Changing an antibody Fv against a pyridoxamine 5'-phosphate oxidase family protein

The target was a pyridoxamine 5'-phosphate oxidase family protein from Georgenia yuyongxinii.

Target sequence: MSIKVEVAELGAAMAEHDFAYLLSPGQERPHVVALVPRLVGGELVLDSPGRSALALAGDHPAVTLVFPPRQASGFTLIVDGVVRAVDAESDSSGVPTLTVVPAHAILHRPAVRTS

Starting Fv, with VH and VL each numbered sequentially: VH: QVQLQESGPGLVAPSQSLSITCTVSGFSRPGVEDNWVRQPPGKGLEWLGMIYQGGSRNYNSALKSRLSISKDNSKSQVFLKMNSLHTDDTARYYCARYGVAPDDYWGQGTTVTVSS VL: DIVLTQSPASLSASVGETVTITCRASGNIGLLVAWYQQKQGKSPQLLVYYTKSLKDGVPSRFSGSGSGTQYSLKINSLQPDDFGSYYCQHIQLRYTFGGGTKLEIK

Here is the predicted structure of the unmutated complex.
Amino acid sequence: MSIKVEVAELGAAMAEHDFAYLLSPGQERPHVVALVPRLVGGELVLDSPGRSALALAGDHPAVTLVFPPRQASGFTLIVDGVVRAVDAESDSSGVPTLTVVPAHAILHRPAVRTS
Amino acid sequence: QVQLQESGPGLVAPSQSLSITCTVSGFSRPGVEDNWVRQPPGKGLEWLGMIYQGGSRNYNSALKSRLSISKDNSKSQVFLKMNSLHTDDTARYYCARYGVAPDDYWGQGTTVTVSS
Amino acid sequence: DIVLTQSPASLSASVGETVTITCRASGNIGLLVAWYQQKQGKSPQLLVYYTKSLKDGVPSRFSGSGSGTQYSLKINSLQPDDFGSYYCQHIQLRYTFGGGTKLEIK
Repeated sequence: MSIKVEVAELGAAMAEHDFAYLLSPGQERPHVVALVPRLVGGELVLDSPGRSALALAGDHPAVTLVFPPRQASGFTLIVDGVVRAVDAESDSSGVPTLTVVPAHAILHRPAVRTS
Repeated sequence: QVQLQESGPGLVAPSQSLSITCTVSGFSRPGVEDNWVRQPPGKGLEWLGMIYQGGSRNYNSALKSRLSISKDNSKSQVFLKMNSLHTDDTARYYCARYGVAPDDYWGQGTTVTVSS
Repeated sequence: DIVLTQSPASLSASVGETVTITCRASGNIGLLVAWYQQKQGKSPQLLVYYTKSLKDGVPSRFSGSGSGTQYSLKINSLQPDDFGSYYCQHIQLRYTFGGGTKLEIK
């Protein structure tokens, strides 16, 4: 079961979730890291995503964020987006970041079997 | 309100270096990106480079060997340095701050003339 | 770096006409395109971001579209205030501008 989430309503949907997995395209399988995205002005800011996610973002900017439900019966929030910015260096005032523009989002849960 | 103002040398001799300061005033948000853009007289906009809030930099590849962008957060200033100037570097130089989309803040620009 | 080729380089049109300015990229730039207006002697101003999202205060007669390597800015019912120069920009990583389109009153 999938329910479309408008990008303008993304903040409300994210408030029902604690964290996300960032899925970055890899050579044979996706690279996966857990993080807590921040929504800033309609963009998703990913602090400290790790060296692999930062390195992949330049050549492979299409990414997905998967927010698992807090409870097994809940919906997974799935956000597809594009990396717009890679701030791989940190200074004394910050940490490395990725900035992702969300393209579309859905709430998803597995189909329920009868009985 | 966010305001940007460029301050530069006006006239510079060829082979010398250009230094321009962008001073930012007003409220600012996390995630800002500070850009340098130039426009030669009667010509189009040319992006020079940028510095992220965290300090990472990207440059126009054709100019990268001559450019350096830095900042001083305590003074709300961003700096552009360009080495080995040519007369082709004569332009109006802008700083622009892109924060949270759709934010769009530009200085009025400062004219730099490279002439002997 | 991505190269953006705008066409036409210049365009003459009358008040009330509809015009379309195009931007072709040397590679796929996705939805990460902005459009700017620059009036003579002024700084550029953002009109459209993310291909088709209008900045607040921009009249709805402006519209952006496109995908992949091909993008357009359409201006319906031209007004006297719309004449000036227009630039597309790739807003990802390195922020390349197109060459510009000068829109003049006929």

All structures and binding outcomes here came from a computational model's assessment of each variant, and none was measured.

The first design put proline in place of VH Gly54, and predicted binding to the target was far worse. The glycine backbone had hydrogen bonded to target Asp87 and to the backbone of target Asp91. Proline lacks an amide hydrogen and restricts the backbone, so it probably disrupted this turn, although the variant could not be placed reliably on the target. The starting Fv remained the template, the best design so far.

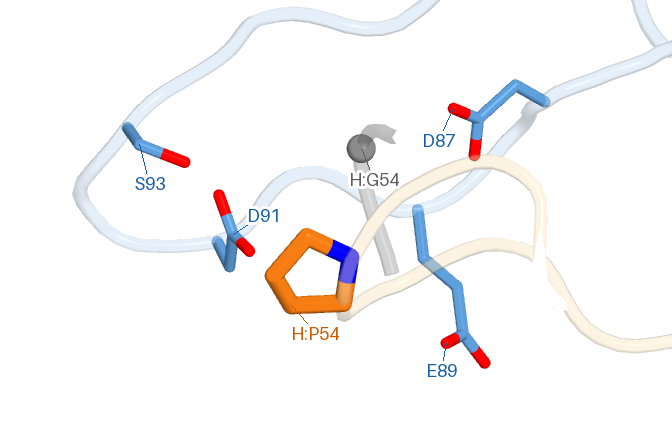
Proline (orange) in place of VH Gly54 (gray), overlaid on the earlier pose, with target Asp87, Glu89, Asp91 and Ser93 in blue. The close-ups each come from a single predicted structure, whose polar contacts are dashed; the text counts only contacts that most of the models share.

The binder with histidine in place of VL Leu32 and tryptophan in place of VL Tyr50 was predicted to underperform the template badly. Leu32 had rested against target Arg84 and Val101, while Tyr50 had touched the same valine and hydrogen bonded to target Glu43. No dependable pose emerged. Added polarity beside the valine or loss of the tyrosine hydroxyl could have been responsible.

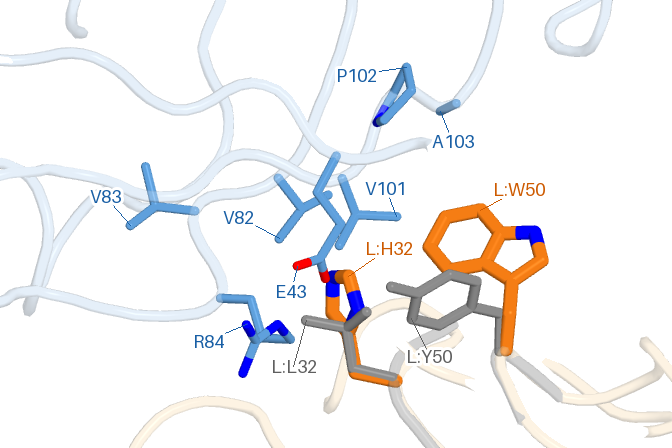
Histidine and tryptophan in place of VL Leu32 and Tyr50, overlaid on the earlier pose near target Glu43, Arg84 and Val101.

With serine in place of VH Val100 and phenylalanine in place of VL Leu93, the complex was predicted to be tighter than the template's. Serine still touched target Val40 but gave up Gly41. Phenylalanine kept leucine's backbone hydrogen bond to target Arg84, and its packing covered target Gly58, Val83, Arg84 and Ala85, where leucine had met Ala85 and Val86. The broad ring plausibly filled this patch better, but neither change was tested alone. Both entered the template.

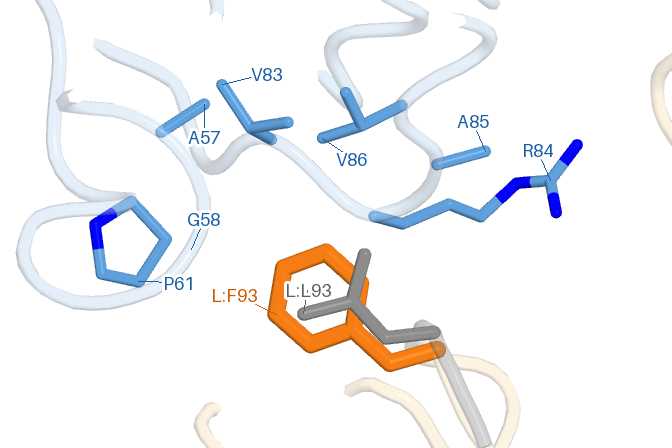
Phenylalanine in place of VL Leu93, with target Gly58 and Val83 through Val86.

Relative to this template, tyrosine in place of VH Gly55 and asparagine in place of VL Phe93 made a much poorer predicted binder. Gly55 had only brushed target Asp87 and Glu89, whereas Phe93 had covered the patch around target Val83. The variant's position was too uncertain to read contacts from. A small polar amide seemed a poor substitute for the ring, and tyrosine may also have strained the VH turn.

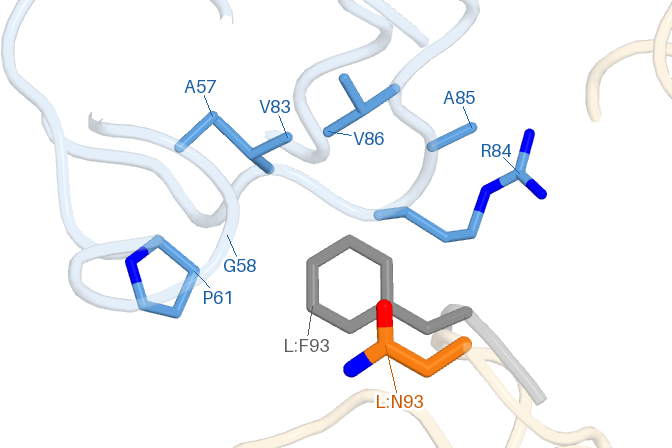
Asparagine in place of VL Phe93, with target Gly58, Val83, Arg84 and Ala85.

With lysine in place of VH Tyr52 and leucine in place of VL Ile91, computed binding was far worse. Tyr52 had lain against target Ala85 and Asp87, and Ile91 had scarcely reached target Arg84. A lysine near an aspartate might look attractive, but the model found no convincing arrangement, leaving no evidence of a salt bridge or of which change did the harm.

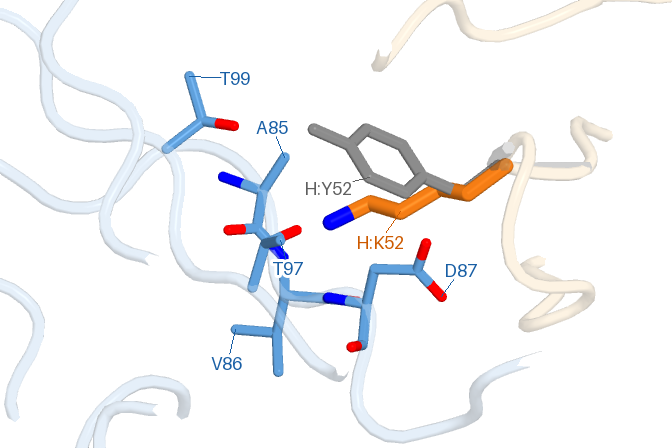
Lysine in place of VH Tyr52, overlaid on the earlier pose beside target Ala85, Val86 and Asp87.

The design with threonine in place of VH Pro30 roughly matched the template in predicted binding. Both residues merely grazed target Arg38 and Val40, which suggested that little depended on this side chain. The template kept its proline.

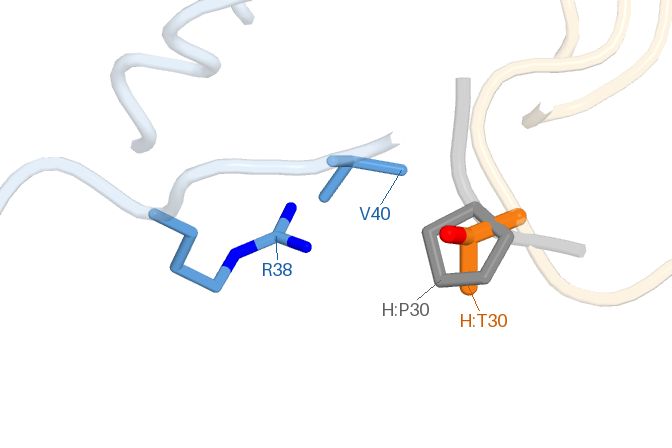
Threonine in place of VH Pro30, near target Arg38 and Val40.

The variant with histidine in place of VH Gly31 was modelled as binding more tightly than the template. Glycine had made no consistent contact, while histidine reached target Val45 and Thr97. Its ring apparently added packing on an unused part of the target's strands. This single change was carried forward.

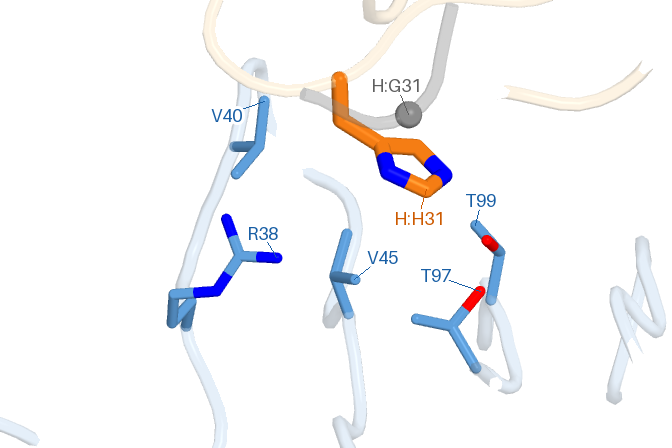
Histidine in place of VH Gly31, with target Val40, Val45 and Thr97.

Compared with the updated template, leucine in place of VH Tyr52 and glycine in place of VL Ile91 gave a poorer predicted binder. Leucine retained the packing against target Ala85 and Asp87 but lost Val86, and glycine gave up a faint contact with target Arg84. New contacts elsewhere, from VL Leu31 to target Val101 and Ala103 and from VL Gln92 to target Pro61, did not compensate. Removing the isoleucine may have loosened its loop, though the changes could not be separated.

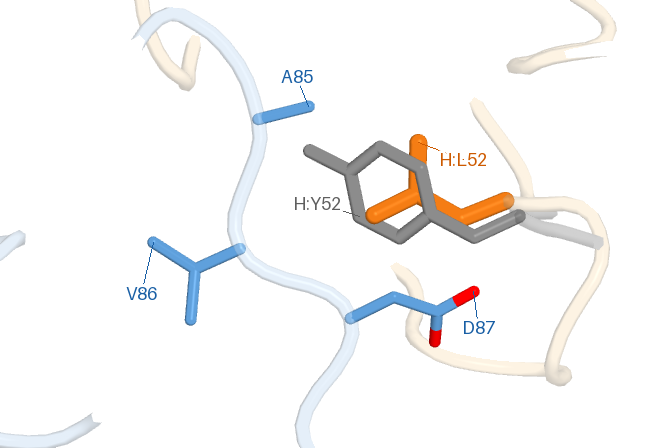
Leucine in place of VH Tyr52, beside target Ala85, Val86 and Asp87.

With threonine in place of VH Tyr98 and leucine in place of VH Ala101, predicted binding was worse. Threonine lost the tyrosine's packing against target Arg84. Leucine formed a backbone hydrogen bond with target Gly42, where alanine had only skimmed Gly41, and VL Phe93 lost touch with target Val83. The cost may have come from a shift in the overall fit.

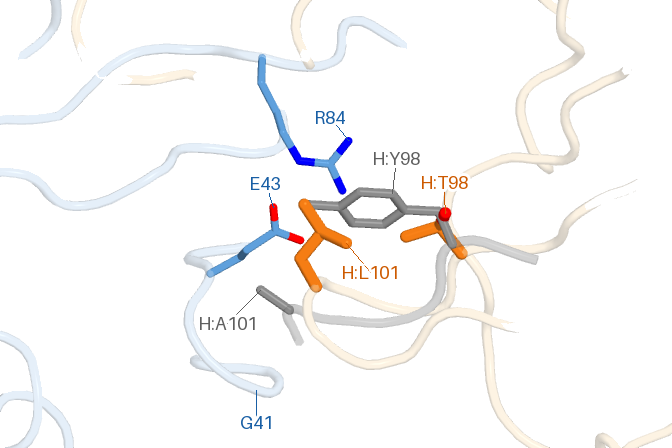
Threonine and leucine in place of VH Tyr98 and Ala101, with target Gly41, Glu43 and Arg84.

The binder with leucine in place of VL Ile91 and phenylalanine in place of VL Tyr95 was expected to underperform the template. Position 91 stayed in marginal contact with target Arg84. Tyr95 had hydrogen bonded to that arginine, but phenylalanine, lacking the hydroxyl, hardly touched it. The missing bond was the simplest explanation, though the leucine may have contributed.

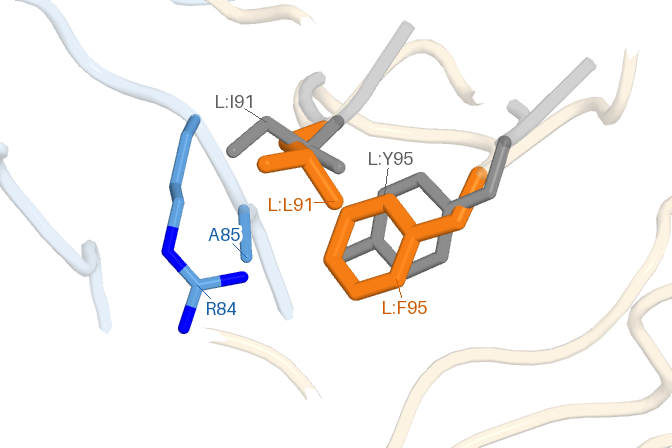
Leucine and phenylalanine in place of VL Ile91 and Tyr95, with target Arg84 and Ala85.

With serine in place of VH Gln53 and asparagine in place of VL Phe93, the predicted complex was much weaker than the template's. Gln53 had sat at the fringe of target Asp87 and Asp91, while Phe93 had packed broadly around target Val83. As with the earlier Asn93 design, there was no trustworthy pose. The repetition pointed toward loss of the ring, although a second change accompanied it each time.

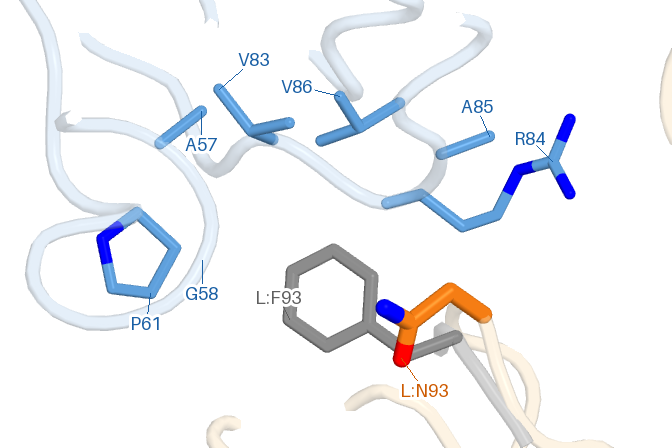
Asparagine in place of VL Phe93, overlaid on the earlier pose near target Gly58 and Val83 through Val86.

Relative to the template, isoleucine in place of VH Tyr98 made an approximately equivalent predicted binder. The packing against target Arg84 disappeared, but the VH Gly99 backbone gained a hydrogen bond to that arginine, and VH Ser100 gained one to target Glu43. These neighbors apparently made up for the ring. The template kept Tyr98.

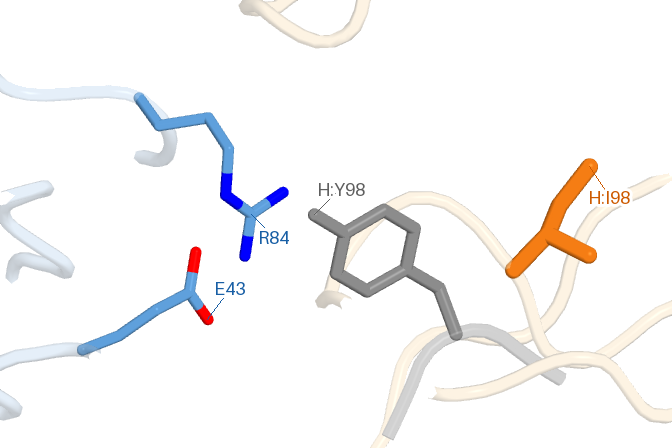
Isoleucine in place of VH Tyr98, with target Glu43 and Arg84.

With serine in place of VH Gln53 as the only change, computed binding was worse. Both residues made only glancing contact with target Asp87 and Asp91, so the contacts did not explain the drop. It did suggest that Ser53 could have shared the blame when paired with VL Asn93.

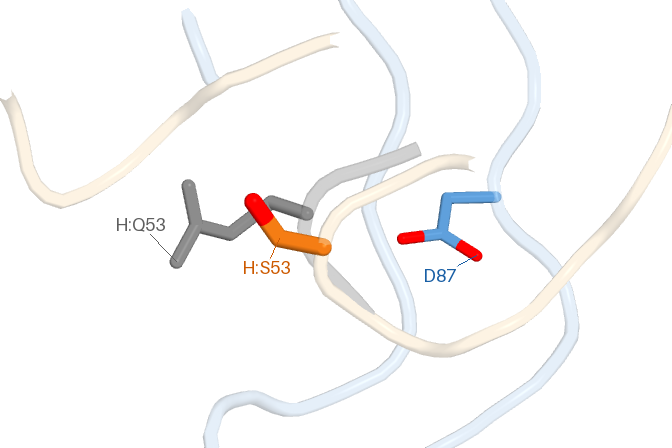
Serine in place of VH Gln53, near target Asp87.

The design with alanine in place of VH Ser56 and methionine in place of VL Ile91 fell far short of the template in predicted binding. Serine had hydrogen bonded to target Asp87 and to the backbone of target Ala88 and Glu89, whereas alanine simply leaned on Asp87. Methionine, like isoleucine, scarcely met target Arg84, and VL Phe93 lost contact with target Gly58. Removing the serine's hydrogen bonds was the likeliest cause, though it was not isolated.

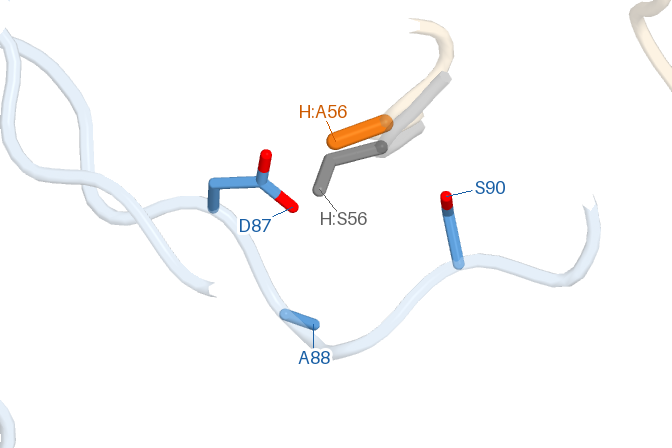
Alanine in place of VH Ser56, with the old binder overlaid on the new pose near target Asp87, Ala88 and Ser90.

The variant with tryptophan in place of VH Tyr52 and glycine in place of VL Leu32 was predicted to bind far less tightly than the template. Tryptophan kept contact with target Ala85 and Asp87 but not Val86. Glycine lost the leucine's packing against target Val82 and Val101, and VL Tyr50 no longer lay against target Glu43. VL Leu31 picked up both valines and target Arg84, but perhaps covered them less well. The bulkier tryptophan may have hurt too.

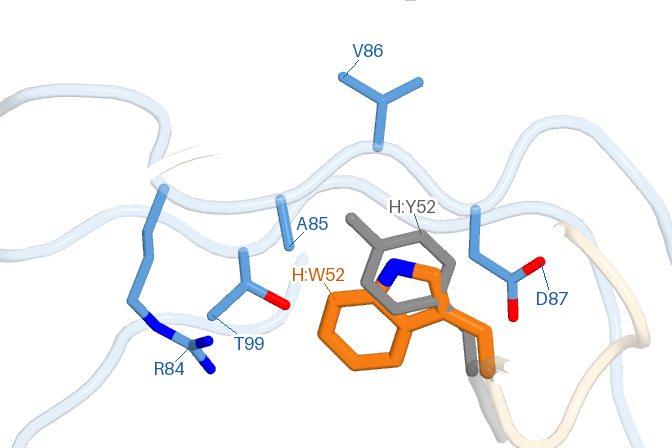
Tryptophan in place of VH Tyr52, with target Arg84 through Asp87 and Thr99.

Against the template, lysine in place of VH Gln53 and tyrosine in place of VH Ser56 made a poorer predicted binder. Lysine stayed at the edge of target Asp87 and Asp91 without forming a salt bridge. Tyrosine rested on target Asp87 and Ala88 but reproduced none of the serine's hydrogen bonds, probably because its hydroxyl sat too far out. Either change could have contributed.

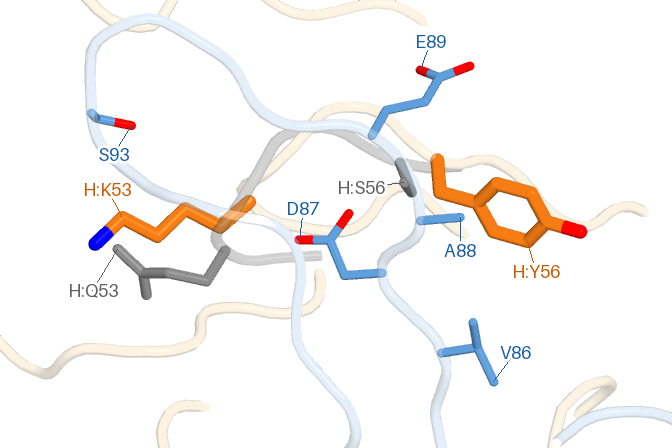
Lysine and tyrosine in place of VH Gln53 and Ser56, with target Asp87, Ala88 and Glu89.

With leucine in place of VH Gly54, modelled binding was far worse. The backbone hydrogen bonds to target Asp87 and Asp91 survived, and leucine added packing against target Asp87, Gly94 and Val95. The VH Gln53 backbone also gained a bond to that Asp87, while VH His31 lost target Val45. These contacts hardly explained so large a drop. Together with the proline result, it suggested that the turn needed a backbone shape most accessible to glycine.

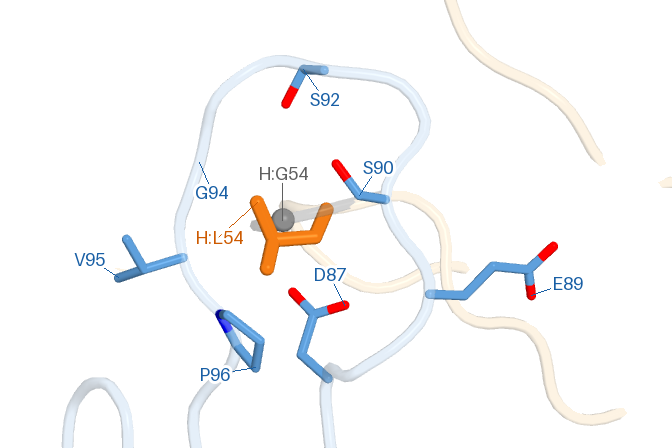
Leucine in place of VH Gly54, with target Asp87, Gly94 and Val95.

The binder with leucine in place of VH Tyr52 and tyrosine in place of VL Gly30 was predicted to outbind the template. Leucine touched only target Asp87, giving up Ala85 and Val86. The new tyrosine lay against target Pro61 and Val82, a nonpolar surface suited to a ring, where glycine had made no lasting contact. Since Leu52 had also appeared in a weaker design, Tyr30 seemed the likelier source of the gain, but neither was tested alone. Both were kept.

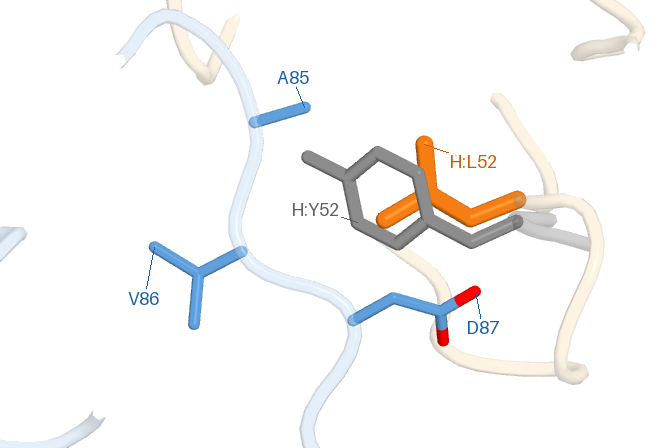
Leucine in place of VH Tyr52, with target Ala85, Val86 and Asp87.

That design was the best overall, with a confidently modelled interface and far better predicted binding than the starting Fv. It carried VH His31, Leu52 and Ser100, along with VL Tyr30 and Phe93.

Final sequence: VH: QVQLQESGPGLVAPSQSLSITCTVSGFSRPHVEDNWVRQPPGKGLEWLGMILQGGSRNYNSALKSRLSISKDNSKSQVFLKMNSLHTDDTARYYCARYGSAPDDYWGQGTTVTVSS VL: DIVLTQSPASLSASVGETVTITCRASGNIYLLVAWYQQKQGKSPQLLVYYTKSLKDGVPSRFSGSGSGTQYSLKINSLQPDDFGSYYCQHIQFRYTFGGGTKLEIK

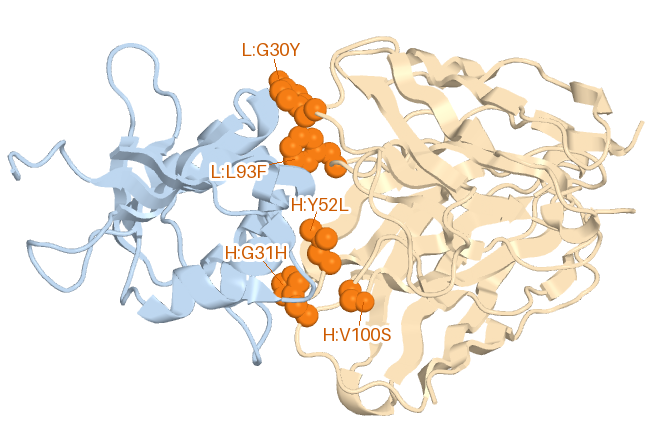
The whole final complex, with the target in pale blue, the binder in pale orange and side chains that differ from the start as orange spheres.

The predictions favored a binder that held the target strand from Val82 to Asp87 and the loop after it. Target Arg84 was central, forming a salt bridge with the acidic VH Glu33, which was never varied, and hydrogen bonds with VL Tyr95, VH Tyr98 and the VL Phe93 backbone. VL Gln92 bonded to the target Val83 backbone, and VL Tyr50 to target Glu43. Around target Asp87, the preference was for glycine at VH 54, the short hydroxyl side chain of serine at VH 56, and glutamine over serine at VH 53.

Around that polar core, the predictions favored rings on largely nonpolar patches: VH His31 on target Val45, VL Tyr30 on target Pro61 and Val82, and VL Phe93 on target Gly58, Val83 and Ala85. Only the histidine's benefit was shown in isolation. VL Leu32 supplied aliphatic packing against target Val82 and Val101, while VH 30 tolerated threonine, VH 98 isoleucine and, in one pairing, VH 52 leucine. The clearest thing to avoid was replacing VH Gly54. Paired changes also argued against removing the hydroxyl of VH Ser56 or VL Tyr95, putting small or polar residues at VL 32 or 93, and altering VL Ile91, which made little contact yet was changed only in designs predicted to bind more weakly.